Student: The target is lipoate--protein ligase from Thermoprotei.

Its sequence: MLRKFVFKAKKGLIRVKVDANGTIHEIQITGDFFIYPEEALPLLEKKLIGTPYEKEEVKRAISSFVRENNVQMPFVTEEDFVRAIMGES

The starting antibody Fv, with heavy (HC) and light (LC) chains each numbered sequentially: VH: QVQLVQSGAEVKKPGASVKVSCKASGYLKIISDIHWVRQAPGQGLEWMGYILLAIGNTNYHQNFKDRVTMTRDTSISTAYMELSRLRSDDTAVYYCARGKDGHSARGALAPWGQGTTVTVSS VL: DIVMSQSPSSLSASVGDRVTITCKSSQSIYSTVSEKYRLAWYQQKPGKSPKLLIYWADTLDSGVPDRFSGSGSGTDFTLTISSLQPEDFATYYCQQYYNGITFGQGTKLEIK

The two are predicted to dock like this:
């Protein structure tokens, strides 16, 4: 089931297209935010494929990814991405 | 332009393991996914799985899940595939190939390595 | 697994002929996120690794001659060679990359 979300973070905008049926089959994350290194976002998209489409599972996947790869996001948070992916305002 | 160069041919006995290397010559993006595909003599292509080079995450086809291990060494731009508990029907040419899509590990494959012949015989 | 069925298994043709090879998927391979079919075609010559020809069902890979084309919709896909050349005699494989990866069984194109 394809879902499209726009999440307005405090200092940024996160757009998500996600196709999920129990697990994430495909995901694209775009928007207006900074993330370093520049390769982090496509790697996160690749890592999320196969993750259960549940808030705690998505949160766990993002948290471990950010920590393990020294990802820096000066103006958005991990929770902002979790909320954007799950469609929470 | 990236070239994938694989390790040399191997001859193994049933029950042994084989580890094939796949080294990138030239620039390989950190986001690259490296796939392994095998081809038995006179047969078609069989996908075994992939590894994400930057983070080491793997995805294995169900038929190989309990016997294959894919690893990498990012310092030398090299991926590895190890297949254990070899049987005679594992005799094949083993290829590595790069996923072409920069945003998904669900992509077409280019380039391919030259292939590594693995022969399993008693 | 998504089964990819190629037709024919082999065919004989002459230089200059128009050749079509078909591939059928057992289920949809359309990506709603990317809005494209996740299908590729490969050429393989004896003793050599496969070479990518077409991806996204109809996009020609860089450096591939424009006599090669791909088309399709739903679950039915076609590779066409508009005017066969001597170097085109090979085995051709389709591949889905929508859910895992599976290949068709191959189509061997031989000189007549």

All structures and binding effects here are model predictions, so experiments might show something different.

True or false: with leucine in place of LC Thr32, the binder is predicted to bind less well than the starting design.

Tutor: False; it is predicted to bind better, and this becomes the working design. Both side chains rest against target Leu2. Leucine is larger and lacks threonine's hydroxyl, so it probably suits that hydrophobic neighbour better.

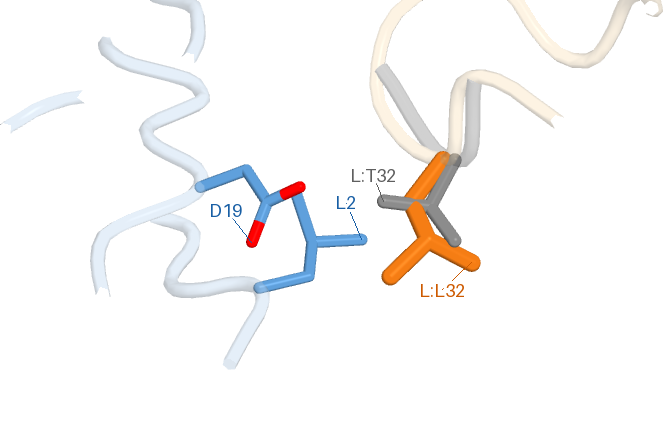
Leucine (orange) in place of LC Thr32 (gray), with target Leu2 and Asp19 in blue. Here and below, any dashes link polar atoms that lie close in one sampled model; the description keeps to bonds found in a majority of the models.

Student: What would you expect with threonine in place of HC Asp33?

Tutor: Expect much weaker binding, so aspartate stays. It forms a salt bridge with target Lys46, which neutral threonine cannot do. Losing that charge pair may be the cause, but the variant has no reliably predicted position on the target, so its contacts are unknown.

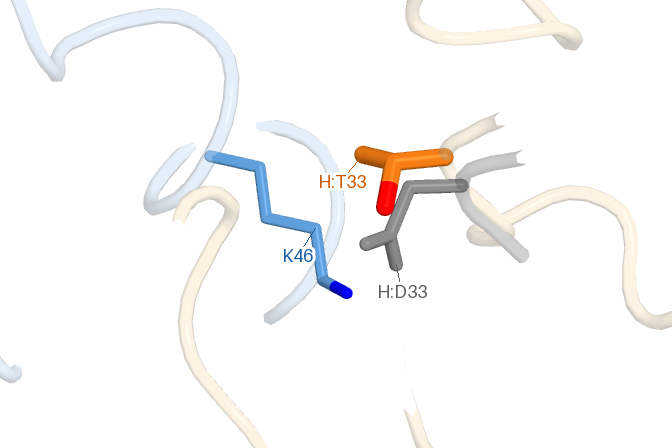
Threonine in place of HC Asp33, with target Lys46.

Student: Does the variant with leucine in place of LC Arg38 bind more tightly in the model than the working design?

Tutor: No, it is predicted to bind about as tightly, and arginine stays. Arginine makes a salt bridge with target Glu26, whereas leucine finds no consistent partner. That bridge seems to add little, perhaps because pairing charges also means stripping water from them.

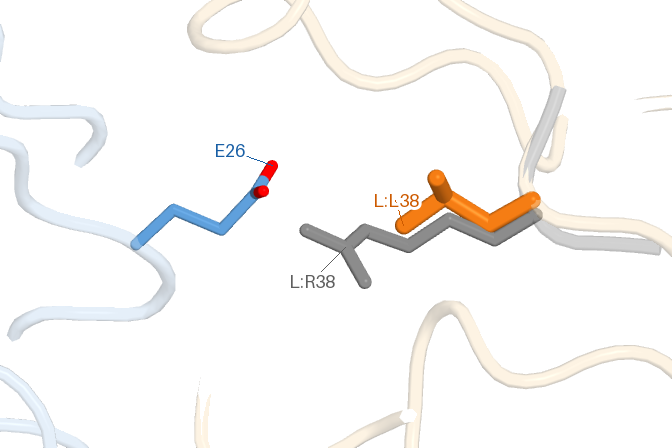
Leucine in place of LC Arg38, with target Glu26.

Student: Is the predicted effect on affinity of histidine in place of LC Tyr98 positive, negative or null?

Tutor: Strongly negative in the model, so tyrosine is kept. It lies against target His25 and hydrogen-bonds to it through the backbone, while histidine holds neither contact. The larger tyrosine ring probably seats this loop where the backbone bond can form. HC Ile55 gains a contact with target Phe65, which does not compensate.

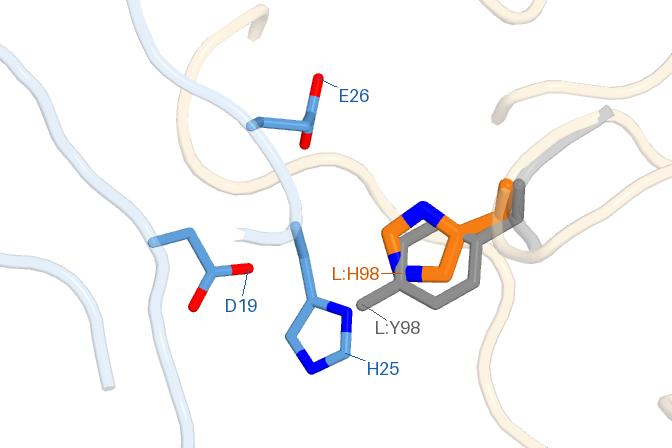
Histidine in place of LC Tyr98, with target Asp19, His25 and Glu26.

Student: Would you expect tyrosine in place of HC Asp33 to help the binder engage the target?

Tutor: No, it is predicted to hinder engagement severely, and aspartate remains. Tyrosine removes the charge that pairs with target Lys46 and adds a bulky ring. Either could matter, but the modelled complex is too uncertain to tell.

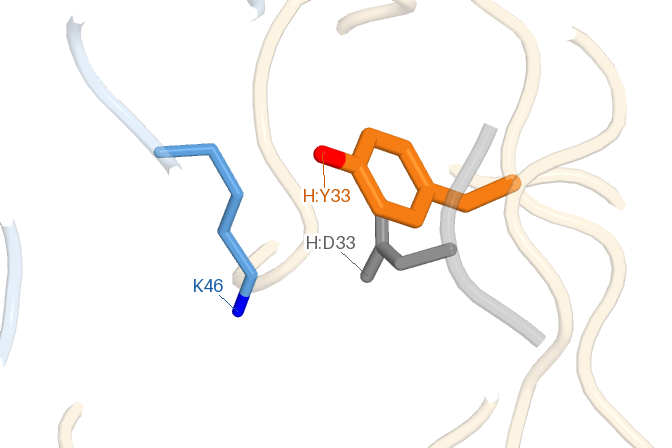
Tyrosine in place of HC Asp33, with target Lys46.

Student: Can the variant with tyrosine in place of LC Ser34 out-bind the working design in the model?

Tutor: Yes, it is predicted to, and the substitution is carried forward. Serine hydrogen-bonds to target Glu26, while tyrosine lies against that residue instead. A broad ring may gain more by covering surface than serine gains from a bond that water could also supply.

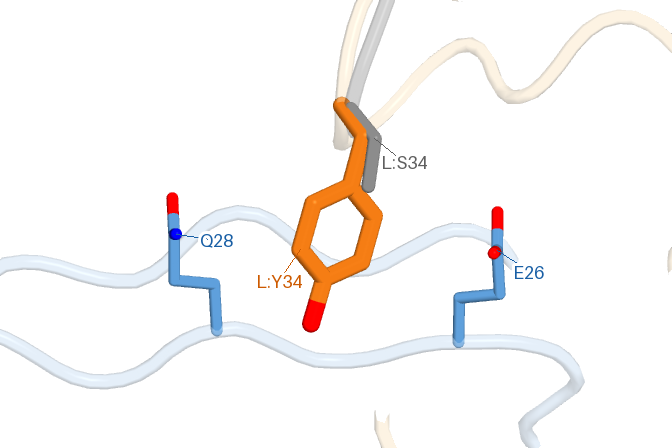
Tyrosine in place of LC Ser34, with target Glu26 and Gln28.

Student: True or false: with serine in place of LC Asn99, predicted binding falls below that of the working design.

Tutor: False; predicted binding is about the same, and asparagine stays. Both small polar residues only graze target His25, so there seems little to gain or lose in the exchange.

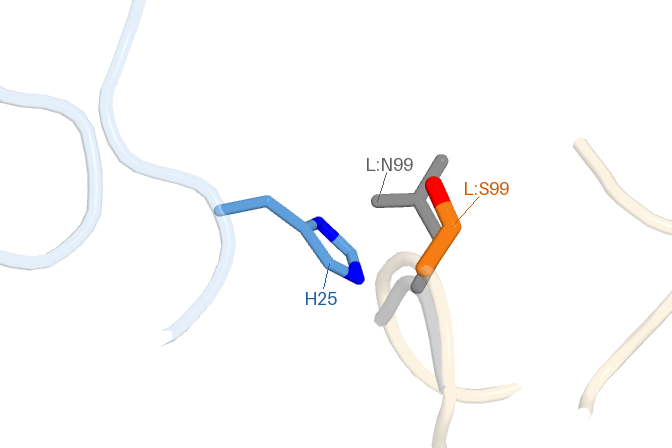
Serine in place of LC Asn99, with target His25.

Student: What would you expect with arginine in place of HC Ile31?

Tutor: Expect much weaker binding, so the working design is unchanged. Isoleucine rests against target Glu39. Arginine keeps the backbone hydrogen bond to target Lys46 but lies on target Leu43, forming no salt bridge with the glutamate. A long, charged side chain may be hard to fit beside that hydrophobic residue.

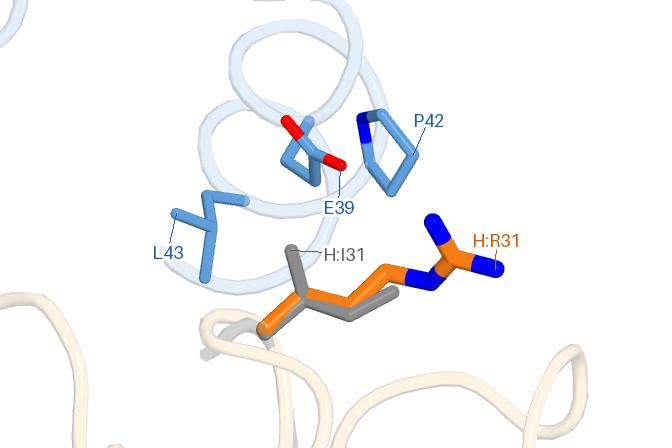
Arginine in place of HC Ile31, with target Glu39, Pro42 and Leu43.

Student: Does the variant with serine in place of HC Ile31 bind more tightly in the model than the working design?

Tutor: Yes, it is predicted to bind far more tightly, and it becomes the working design. Serine keeps the backbone bond to target Lys46, hydrogen-bonds to target Glu39 where isoleucine only touched it, and nestles against target Pro42 and Leu43. Nearby, HC Lys29 gains a salt bridge with target Glu39, and HC Ile30 reaches target Pro37. The small side chain probably lets the whole loop settle closer.

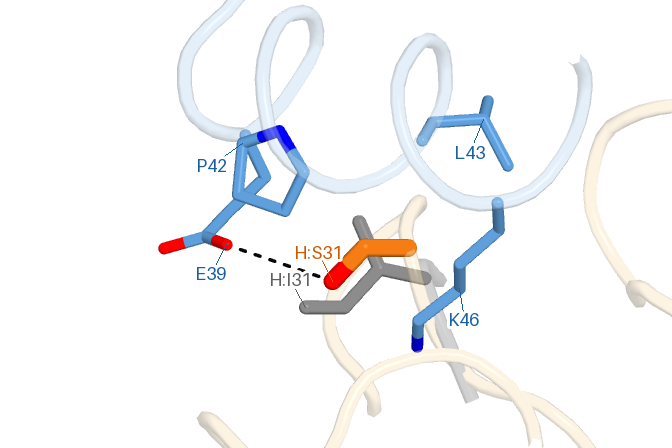
Serine in place of HC Ile31, with target Glu39, Pro42, Leu43 and Lys46.

Student: Is the predicted effect on affinity of glutamate in place of HC Leu52 positive, negative or null?

Tutor: Negative in the model, so leucine stays. Leucine touches target Leu43 and Lys46; glutamate touches only the lysine, without forming a salt bridge. Neighbouring contacts shift, with some gained but the bridge from HC Lys29 to target Glu39 lost. This spot seems to prefer a nonpolar partner, which can lie along lysine's hydrocarbon stem.

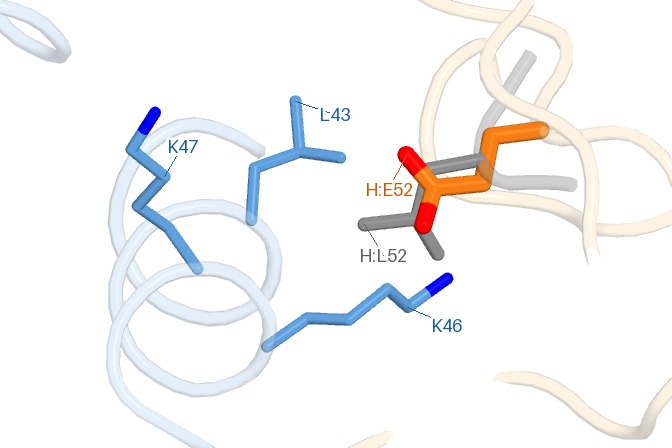
Glutamate in place of HC Leu52, with target Leu43, Lys46 and Lys47.

Student: Would you expect arginine in place of LC Ser31 to help the binder engage the target?

Tutor: No, it is predicted to hinder engagement greatly, and serine is kept. Serine hydrogen-bonds to target Glu26, whereas arginine leans on that residue and forms a salt bridge with target Asp19. LC Tyr34 gains some packing, but HC Arg106 loses its hydrogen bonds to target His25, and HC Ile30 leaves target Pro37. Making room for arginine apparently costs more than the new bridge returns.

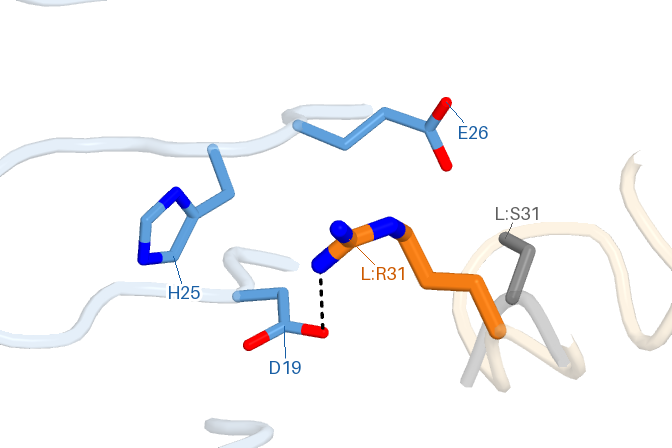
Arginine in place of LC Ser31, with target Asp19, His25 and Glu26.

Student: Can the variant with tyrosine in place of HC Ile55 out-bind the working design in the model?

Tutor: No, it is predicted to fall short, so isoleucine remains. Both residues contact target Leu43 and Lys47, and tyrosine adds a hydrogen bond to that leucine's backbone. However, HC Lys29 loses its salt bridge, HC Ile30 loses target Pro37, and target Leu43 meets HC Ala54 instead of HC Leu52. The ring may be nudging these loops out of position.

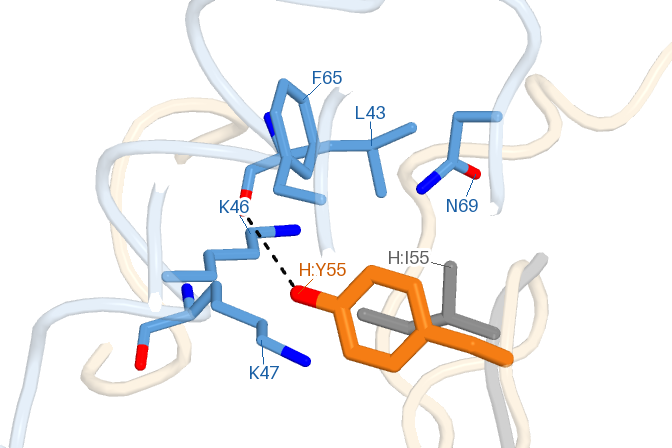
Tyrosine in place of HC Ile55, with target Leu43, Lys46, Lys47, Phe65 and Asn69.

Student: True or false: with arginine in place of LC Tyr34, the binder no longer matches the working design in predicted binding.

Tutor: False; it is predicted to bind about as well, and tyrosine stays. By this round, tyrosine only brushes target Glu26, Ile27 and Gln28. Arginine forms a salt bridge with the glutamate and lies against the glutamine, while LC Val33 loses touch with target Val18. These changes may roughly cancel.

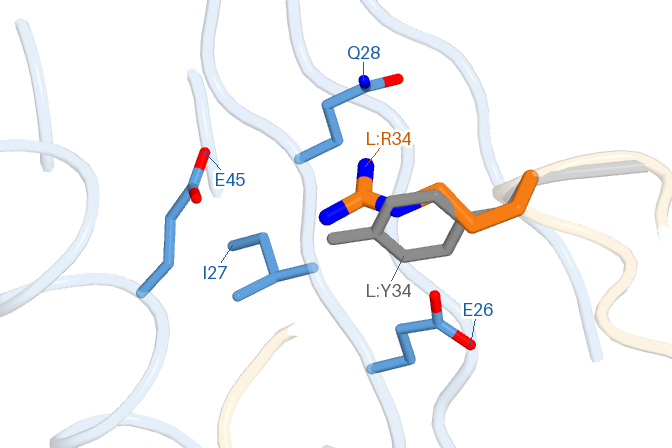
Arginine in place of LC Tyr34, with target Glu26, Ile27 and Gln28.

Student: What would you expect with tyrosine in place of HC Ser31?

Tutor: Expect much weaker binding, so serine is retained. Tyrosine touches target Glu39, Pro42 and Leu43 and keeps the backbone bond to target Lys46, but serine's hydrogen bond to the glutamate is gone. The binder also loses contacts with target Pro37 and Val18. Since isoleucine and arginine fare worse than serine too, this position probably has little room for bulk.

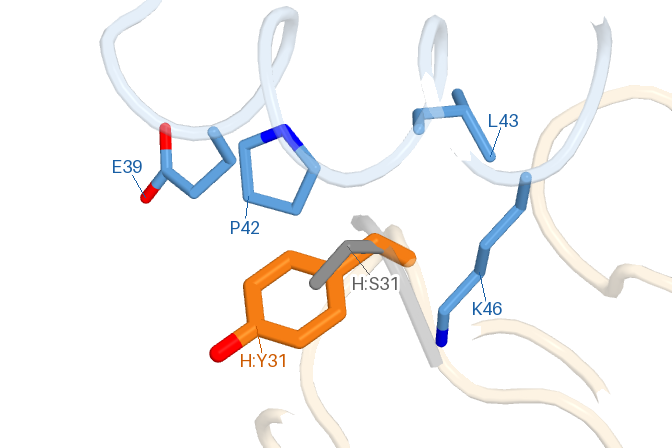
Tyrosine in place of HC Ser31, with target Glu39, Pro42, Leu43 and Lys46.

Student: Does the variant with glutamine in place of HC Ala54 bind more tightly in the model than the working design?

Tutor: No, it is predicted to bind about as tightly, and alanine stays. Alanine scarcely reaches target Leu43, while glutamine rests against it, and HC Arg106 adds packing with target His25. The contacts do not explain why this brings no gain.

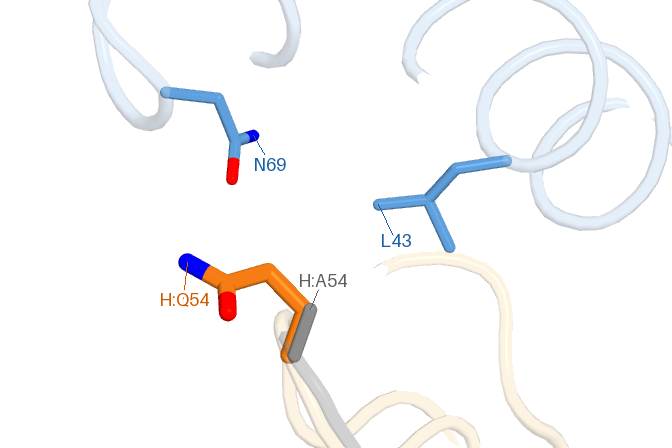
Glutamine in place of HC Ala54, with target Leu43 and Asn69.

Student: In the present working design, is the predicted effect on affinity of threonine in place of HC Asp33 positive, negative or null?

Tutor: Roughly null in the model, and aspartate is kept. The salt bridge with target Lys46 gives way to a glancing contact, LC Asn99 settles against target His25, and LC Val33 leaves target Val18. The same substitution is very costly in the earlier round, before LC Tyr34 and HC Ser31 are present. The added contacts around HC Ser31 may make the bridge dispensable, though no variant separates those two changes in this respect.

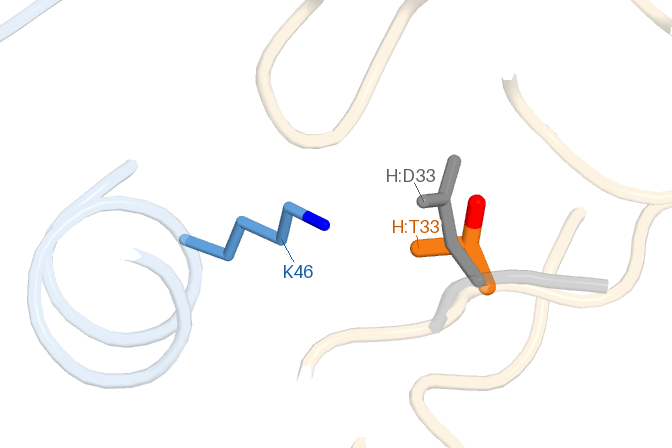
Threonine in place of HC Asp33, with target Lys46.

Student: Would you expect asparagine in place of LC Ser31 to help the binder engage the target?

Tutor: No, it is predicted to hinder engagement, so serine stays. Both residues hydrogen-bond to target Glu26. HC Ser104 and LC Tyr34 gain contacts with that glutamate, while LC Val33 loses target Val18, so the contacts give no clear cause. Size may matter, since the still larger arginine does more harm.

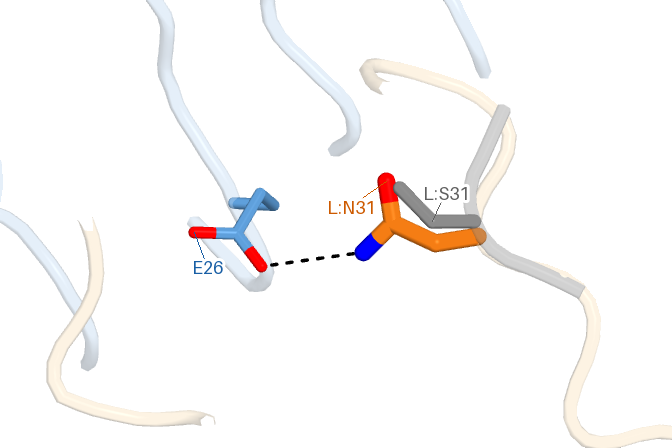
Asparagine in place of LC Ser31, with target Glu26.

Student: Which design ranks best overall?

Tutor: The one with leucine in place of LC Thr32, tyrosine in place of LC Ser34 and serine in place of HC Ile31. It is predicted to bind far better than the start, and its interface is modelled with confidence.

Its sequence: VH: QVQLVQSGAEVKKPGASVKVSCKASGYLKISSDIHWVRQAPGQGLEWMGYILLAIGNTNYHQNFKDRVTMTRDTSISTAYMELSRLRSDDTAVYYCARGKDGHSARGALAPWGQGTTVTVSS VL: DIVMSQSPSSLSASVGDRVTITCKSSQSIYSLVYEKYRLAWYQQKPGKSPKLLIYWADTLDSGVPDRFSGSGSGTDFTLTISSLQPEDFATYYCQQYYNGITFGQGTKLEIK

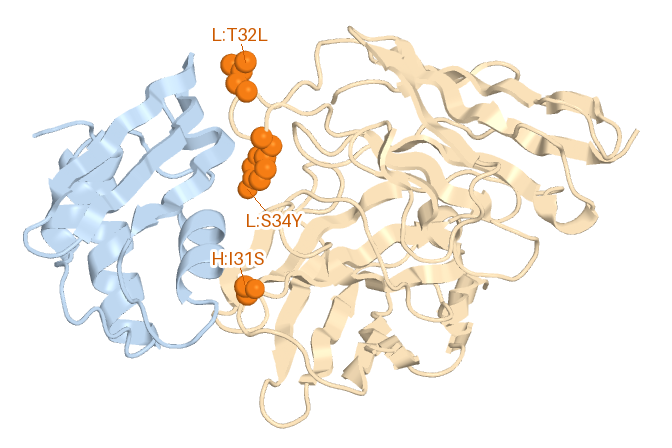
The whole final complex, with the target pale blue, the binder pale orange and side chains that differ from the start as orange spheres.

Student: What does this target want from a binder?

Tutor: Along target Glu39 to Lys47, the predictions favor a small hydrogen-bonding residue, serine, at HC position 31, with HC Lys29 and Ile30 making contacts alongside. They favor aliphatic side chains at HC Leu52 and Ile55, against target Leu43 and the nearby lysines. HC Asp33 is the safer partner for target Lys46, although its importance depends on the rest of the design.

Around target His25 and Glu26, they favor the aromatic LC Tyr98 and the small, polar LC Ser31, with HC Arg106 supplying hydrogen bonds. LC position 34 does better with tyrosine than serine and also accepts arginine, while hydrophobic LC Leu32 suits target Leu2. LC Arg38, LC Asn99 and HC Ala54 tolerate the substitutions tried.

The predictions argue against larger residues at position 31 of either antibody chain, histidine at LC 98, glutamate at HC 52 and tyrosine at HC 55. They also caution against adding a salt bridge or hydrogen bond at the expense of contacts the other loops already make.